# Minibinder replacements against a colicin D immunity domain protein

The target was a colicin D immunity protein domain-containing protein from the Rhizobium/Agrobacterium group. The sequence used may represent a single domain of it.

Target sequence: MKKIDDLIASVQSIHGRYAAGRMERETVREWVLGLGGYPSPFAEALAIAMDWFRGKHDLDAEDLKTRDLAVLKAIAEAAET

Starting binder, 76 residues: SSEEERRAYREFRRRMREEAEKMSIEEIEEALEEVKEEAKSASPKAMPYLVIALVVLRMVYDAKLRERRRRGGGSQ

Here is the predicted structure of the unmutated complex.
Amino acid sequence: MKKIDDLIASVQSIHGRYAAGRMERETVREWVLGLGGYPSPFAEALAIAMDWFRGKHDLDAEDLKTRDLAVLKAIAEAAET
Amino acid sequence: SSEEERRAYREFRRRMREEAEKMSIEEIEEALEEVKEEAKSASPKAMPYLVIALVVLRMVYDAKLRERRRRGGGSQ
Repeated sequence: MKKIDDLIASVQSIHGRYAAGRMERETVREWVLGLGGYPSPFAEALAIAMDWFRGKHDLDAEDLKTRDLAVLKAIAEAAET
Repeated sequence: SSEEERRAYREFRRRMREEAEKMSIEEIEEALEEVKEEAKSASPKAMPYLVIALVVLRMVYDAKLRERRRRGGGSQ
């Protein structure tokens, strides 16, 4: 539980900074891809995010950012019990 | 608003848990695969609901497997 609360807080911090333009997308991507070691059911949620950030997307920058933020929000919301 | 969204997520999580608890292990396995597939192309508004559903379904699935094992059921 304590480890999951730290994950939620970190994702919310990253989301806020990225939304505000204070963090580059590549930094967000690298951070997400480094999130190993969580057990189920949280591993399943993180796998969705990792697949999104690992992939290439043919979107303009505004649409890409909107979807990036939605993925981060999804992790934070799903991790709350 | 952000508060309205959070309330919607909490209500969805509650309802999803209630529904998942009524499902068989096999039905949950099917639902997990469907949610994972839908998440590949989810809209920004749908994405949080799909990931919440995934987490809830997997949590209930694991609990049902533990219950099956405890009661001596679940021969495969």

The site was mostly helical and drew on two stretches of the target, Ser40 to Ala49 and Thr66 to Thr81. It combined a nonpolar surface, including Ala45, Ile48, Val71, Ala74 and Ala78, with the charged residues Glu44, Arg67, Lys73 and Glu77. The starting binder laid its helix 3 across both stretches, while its helix 1 met target Lys73 and Glu77. Binder helix 2 and the following loop touched target Ile48 and Arg67, respectively.

Each step made one replacement in the best design so far and was compared with that design. All structures and binding effects described here were computed, not measured.

## Step 1: R13A

R13A was predicted to be strongly deleterious. In binder helix 1, Arg13 had donated a hydrogen bond to the backbone of target Glu77. Alanine, whose side chain cannot do this, rested against target Thr81. Binder Ile52 also reached Thr81, while binder Pro48 lost contact with target Lys73. The new packing apparently could not make up for the missing arginine.

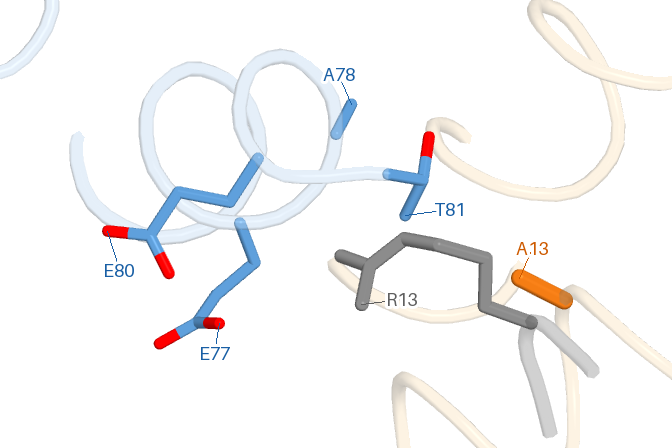
R13A, with the old side chain in gray, the new one in orange, and target Glu77, Ala78, Glu80 and Thr81 in blue. Each close-up shows one of several predicted models, with close polar atoms joined by dashes; a bond that most other predictions lack is treated as absent in the text.

## Step 2: L54N

Predicted affinity was much lower with L54N. Leu54, in binder helix 3, had lain against target Glu44 and Ile48. The variant could not be placed reliably on the target, so its contacts were unknown. A shorter, polar amide was probably a poor partner for the hydrocarbon side chain of Ile48.

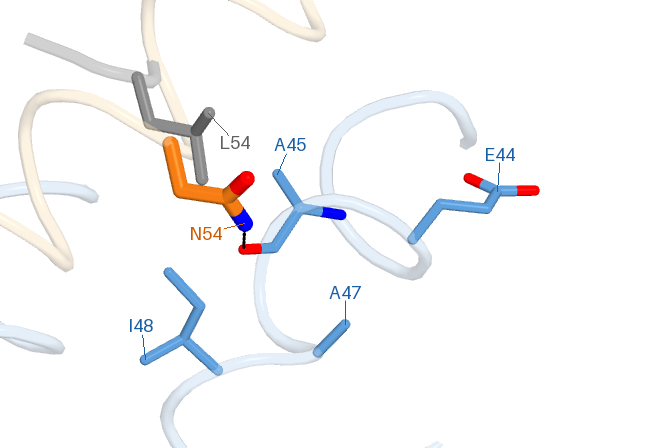
L54N beside target Glu44, Ala45, Ala47 and Ile48.

## Step 3: K40Y

K40Y was predicted to be neutral. Lys40, in binder helix 2, had made no lasting contact with the target. Tyrosine leaned on target Ile48 and formed a hydrogen bond with target Asp51, as suits a ring tipped with a hydroxyl. These added contacts brought no clear advantage, and Lys40 was retained.

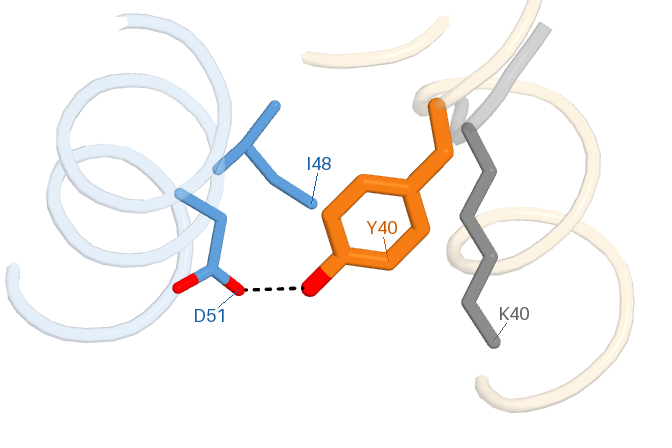
K40Y with target Ile48 and Asp51.

## Step 4: R13L

R13L gave a large predicted loss. No dependable model of the complex emerged. Leucine offers more nonpolar bulk than alanine, but it is equally unable to reproduce the hydrogen bond from binder Arg13 to the backbone of target Glu77, which may explain both results.

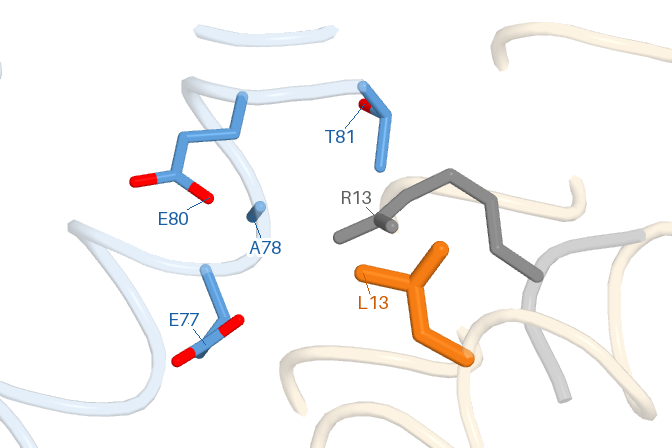
R13L near target Glu77, Ala78, Glu80 and Thr81.

## Step 5: R13N

The predicted effect of R13N was strongly negative, and the binder's position on the target became uncertain. Asparagine can donate hydrogen bonds, but it is uncharged and much shorter than arginine. Polarity alone therefore seemed insufficient, perhaps because the backbone of target Glu77 lay out of reach.

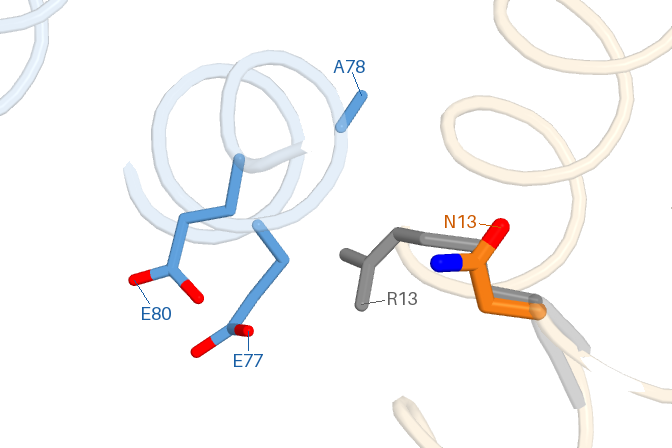
R13N overlaid on the earlier design's pose, with target Glu77, Ala78 and Glu80.

## Step 6: Y9R

Y9R was predicted to diminish binding sharply. Tyr9, in binder helix 1, had nestled against target Lys73 and Glu77, whereas the variant had no trustworthy bound arrangement. Arginine might in principle pair with Glu77, but it lacks the broad aromatic ring and could bring positive charge close to Lys73.

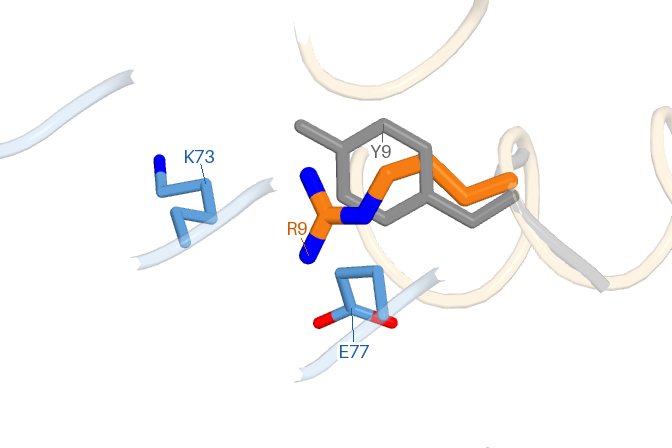
Y9R superimposed on the earlier design's pose, beside target Lys73 and Glu77.

## Step 7: R58W

A large predicted loss followed R58W. From binder helix 3, Arg58 had formed a salt bridge with target Glu44 and a hydrogen bond with target Ser40, while lying against both and against Pro41. The variant's contacts could not be established. Tryptophan is rigid and uncharged, so a poorer fit and the missing ion pair were both plausible causes.

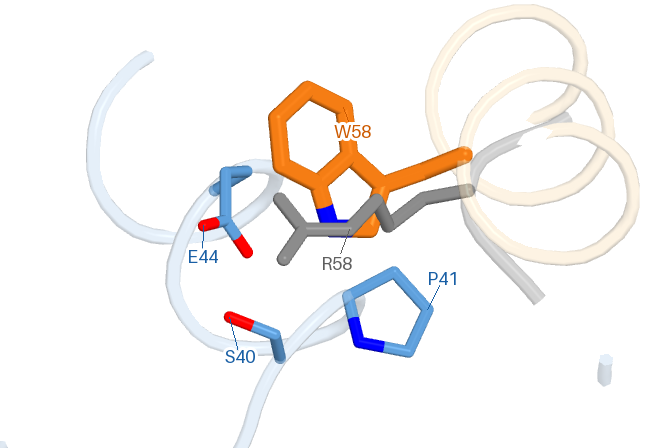
R58W next to target Ser40, Pro41 and Glu44.

## Step 8: S43G

Predicted affinity was essentially unchanged by S43G. Ser43, in the binder loop before helix 3, had only grazed target Arg67, and glycine did the same. The serine hydroxyl thus seemed to contribute little. The replacement was not carried forward.

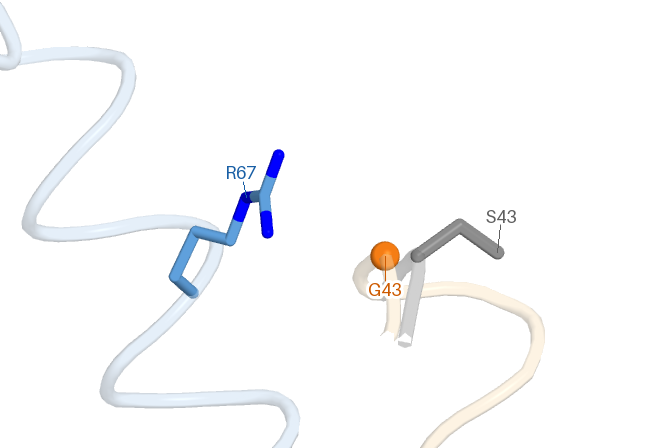
S43G with target Arg67.

## Step 9: E5L

E5L was predicted to be highly deleterious. Glu5, in binder helix 1, had formed a salt bridge with target Lys73. Leucine has no charge to offer that lysine, and the variant found no well-defined placement. This suggested that the ion pair helped to hold helix 1 against the target.

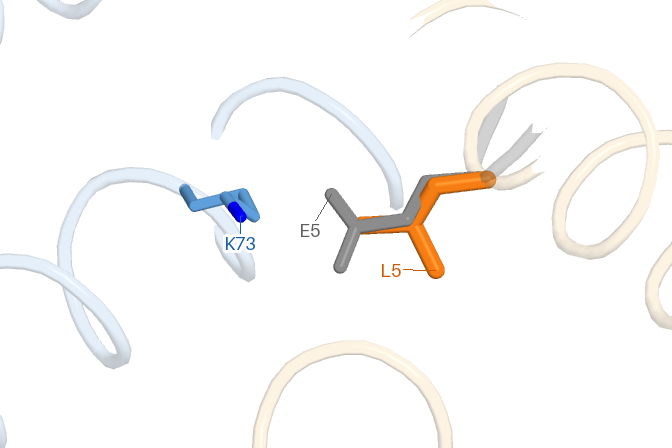
E5L laid over the earlier design's pose, with target Lys73.

## Step 10: Y9H

With Y9H, predicted affinity was far lower. The modelled complex was too uncertain to show whether histidine kept the contacts of binder Tyr9 with target Lys73 and Glu77. Histidine is aromatic but smaller and more polar. Together with Y9R, this pointed to a preference for tyrosine's larger packing surface.

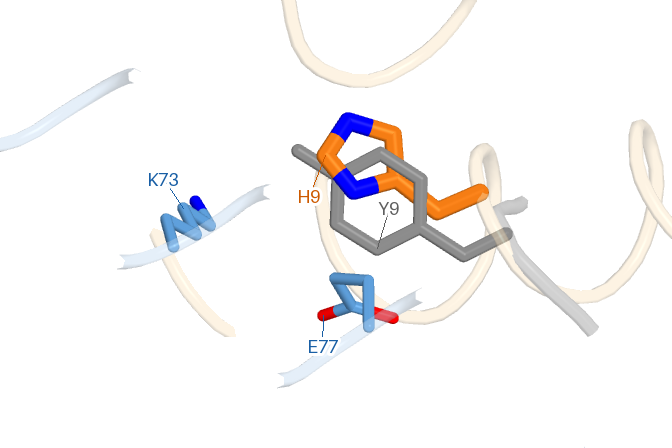
Y9H beside target Lys73 and Glu77.

## Step 11: R6I

R6I had a strongly negative predicted effect. Arg6, in binder helix 1, had merely brushed target Glu77, and the variant could not be positioned with confidence. So faint a contact did not explain the size of the loss, although removing a positive charge near Glu77 may have contributed.

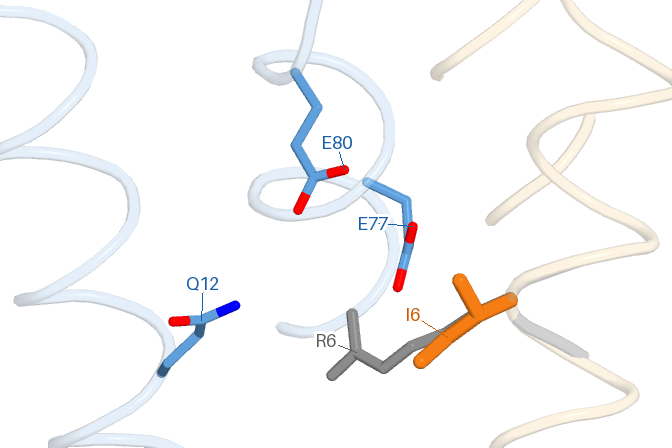
R6I overlaid on the earlier design's pose, with target Gln12, Glu77 and Glu80.

## Step 12: R13E

R13E was predicted to diminish binding greatly, and it left the bound arrangement unresolved. Unlike binder Arg13, a charged glutamate side chain cannot donate a hydrogen bond to the backbone of target Glu77. It would also be expected to repel target Glu77 and Glu80. The starting binder remained the best design so far.

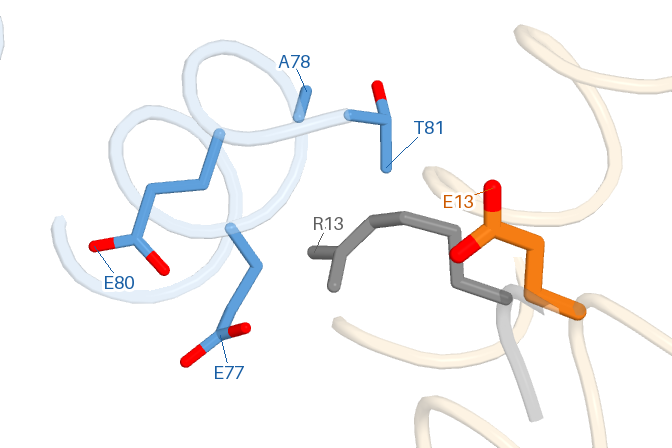
R13E near target Glu77, Ala78, Glu80 and Thr81.

## Step 13: R6K

R6K was predicted to be beneficial. Where binder Arg6 had made only glancing contact with target Glu77, lysine formed a salt bridge, although binder Pro48 lost its contact with target Lys73. Lysine kept the positive charge that isoleucine had removed, and its shorter side chain may have positioned that charge better than arginine did. The R6K variant became the best design so far.

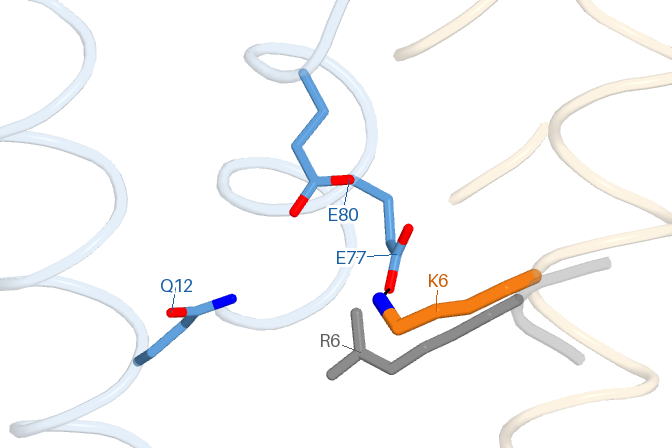
R6K with target Gln12, Glu77 and Glu80.

## Step 14: M47V

Added to the R6K design, M47V produced a large predicted loss. Met47, in binder helix 3, had covered target Ala70, Val71 and Ala74 in that design. Valine kept Ala70 and Val71 but exchanged Ala74 for target Arg67. Binder Val51 and Ile52 both lost target Ala78, and binder Arg58 lost its hydrogen bond to target Ser40.

In return, binder Arg13 gained a salt bridge to target Glu77 and a hydrogen bond to target Thr81, and binder Leu54 reached target Ala45. These did not compensate, possibly because the short, branched valine changed how helix 3 sat on the target. Met47 was retained.

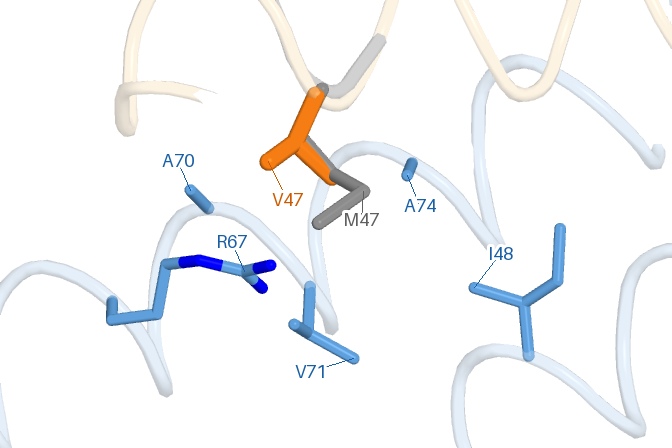
M47V among target Ile48, Arg67, Ala70, Val71 and Ala74.

## Step 15: R13M

Predicted affinity was much lower after R13M. In the best design so far, binder Arg13 had formed hydrogen bonds to the backbone of target Glu77 and Glu80. The variant yielded no reliable interface. Methionine is long and flexible but has neither a charge nor a side-chain donor, so length alone appeared to be insufficient as well.

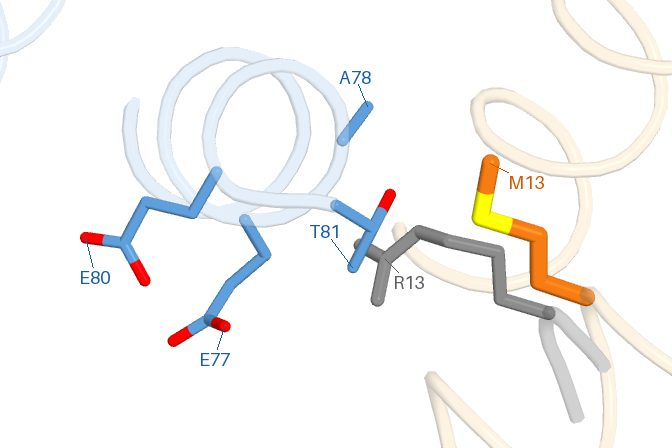
R13M beside target Glu77, Ala78, Glu80 and Thr81.

## Step 16: L54D

L54D was predicted to be severely deleterious. Binder Leu54 had rested on target Glu44 and Ile48, whereas aspartate touched target Ala45 and Ile48. Packing shifted elsewhere too: binder Tyr9, Ala39 and Val51 lost target Lys73, Ile48 and Ala45, respectively, while binder Lys6, Pro48 and Val51 gained packing against target Glu77, Lys73 and Ile48.

As with asparagine, the likely problem was a short polar group against a nonpolar surface. Repulsion from target Glu44 may have added to the cost. Leu54 stayed.

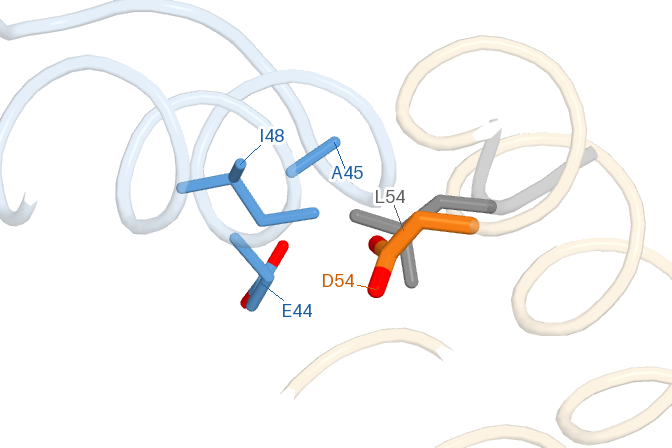
L54D next to target Glu44, Ala45 and Ile48.

## Step 17: V51M

V51M was predicted to boost binding. Val51, in binder helix 3, had sat on target Ala45, Ala74 and Ala78. Methionine kept those contacts and extended to target Ile48 and Ile75, suggesting that the small alanines left room for a longer nonpolar side chain.

Binder Arg13 gained a salt bridge to target Glu77 and a hydrogen bond to target Thr81, and binder Lys36 formed a salt bridge with target Glu44. Binder Met47 and Ile52 lost target Ala70 and Ala78, respectively, and binder Arg58 lost its hydrogen bond to target Ser40. Several of these shifts had also accompanied M47V, so the fuller packing of Met51 was a more plausible source of the gain than the new Arg13 contacts. V51M was kept.

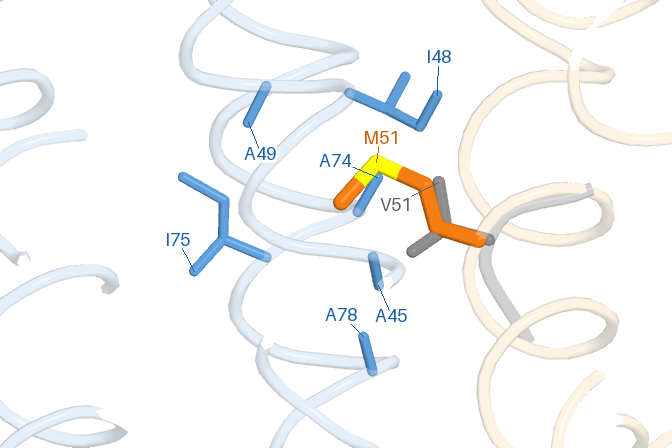
V51M among target Ala45, Ile48, Ala49, Ala74, Ile75 and Ala78.

## R6K+V51M

The best design overall was R6K+V51M. Its predicted affinity was far higher than that of the starting binder, and its interface was modelled with confidence. The salt bridge from binder Lys6 to target Glu77 was not among the contacts of this final model, so that explanation for R6K remained tentative.

Final binder sequence: SSEEEKRAYREFRRRMREEAEKMSIEEIEEALEEVKEEAKSASPKAMPYLMIALVVLRMVYDAKLRERRRRGGGSQ

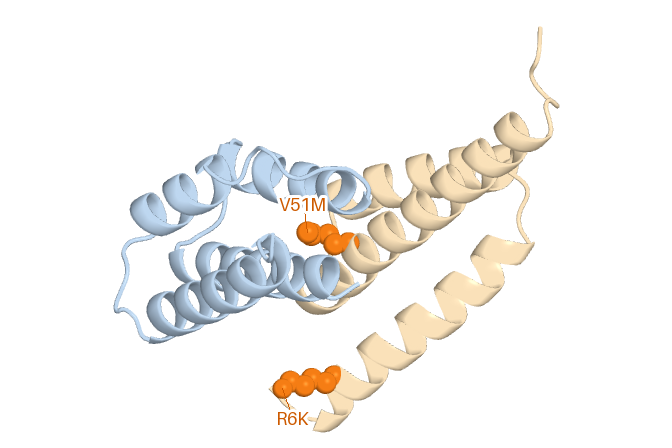
The whole final complex, with the target in pale blue, the binder in pale orange and the R6K+V51M side chains as orange spheres.

## What the predictions favored

The predictions favored a nonpolar face on binder helix 3, with side chains long enough to reach across the target's alanine-rich surface. Methionine was preferred to valine both at binder position 47, against target Val71, and at position 51, where it reached target Ile48 and Ile75. Binder Leu54 also covered Ile48.

Around this face, they favored charges complementary to the target: binder Glu5 for target Lys73, binder Arg58 for target Glu44, and binder Lys6 and Arg13 near target Glu77. Arg13 seemed to need its combination of reach, charge and hydrogen bonding, since every alternative tried gave a large predicted loss. Binder Tyr9 supplied a broad ring against target Lys73 and Glu77, while binder positions 40 and 43 tolerated the replacements tried without benefit.

On these predictions, the binder changes to avoid were removing the charge at positions 5, 6, 13 or 58, exchanging Tyr9 for a smaller ring or a positive side chain, shortening Met47 to valine, and putting a small polar or acidic residue in place of Leu54.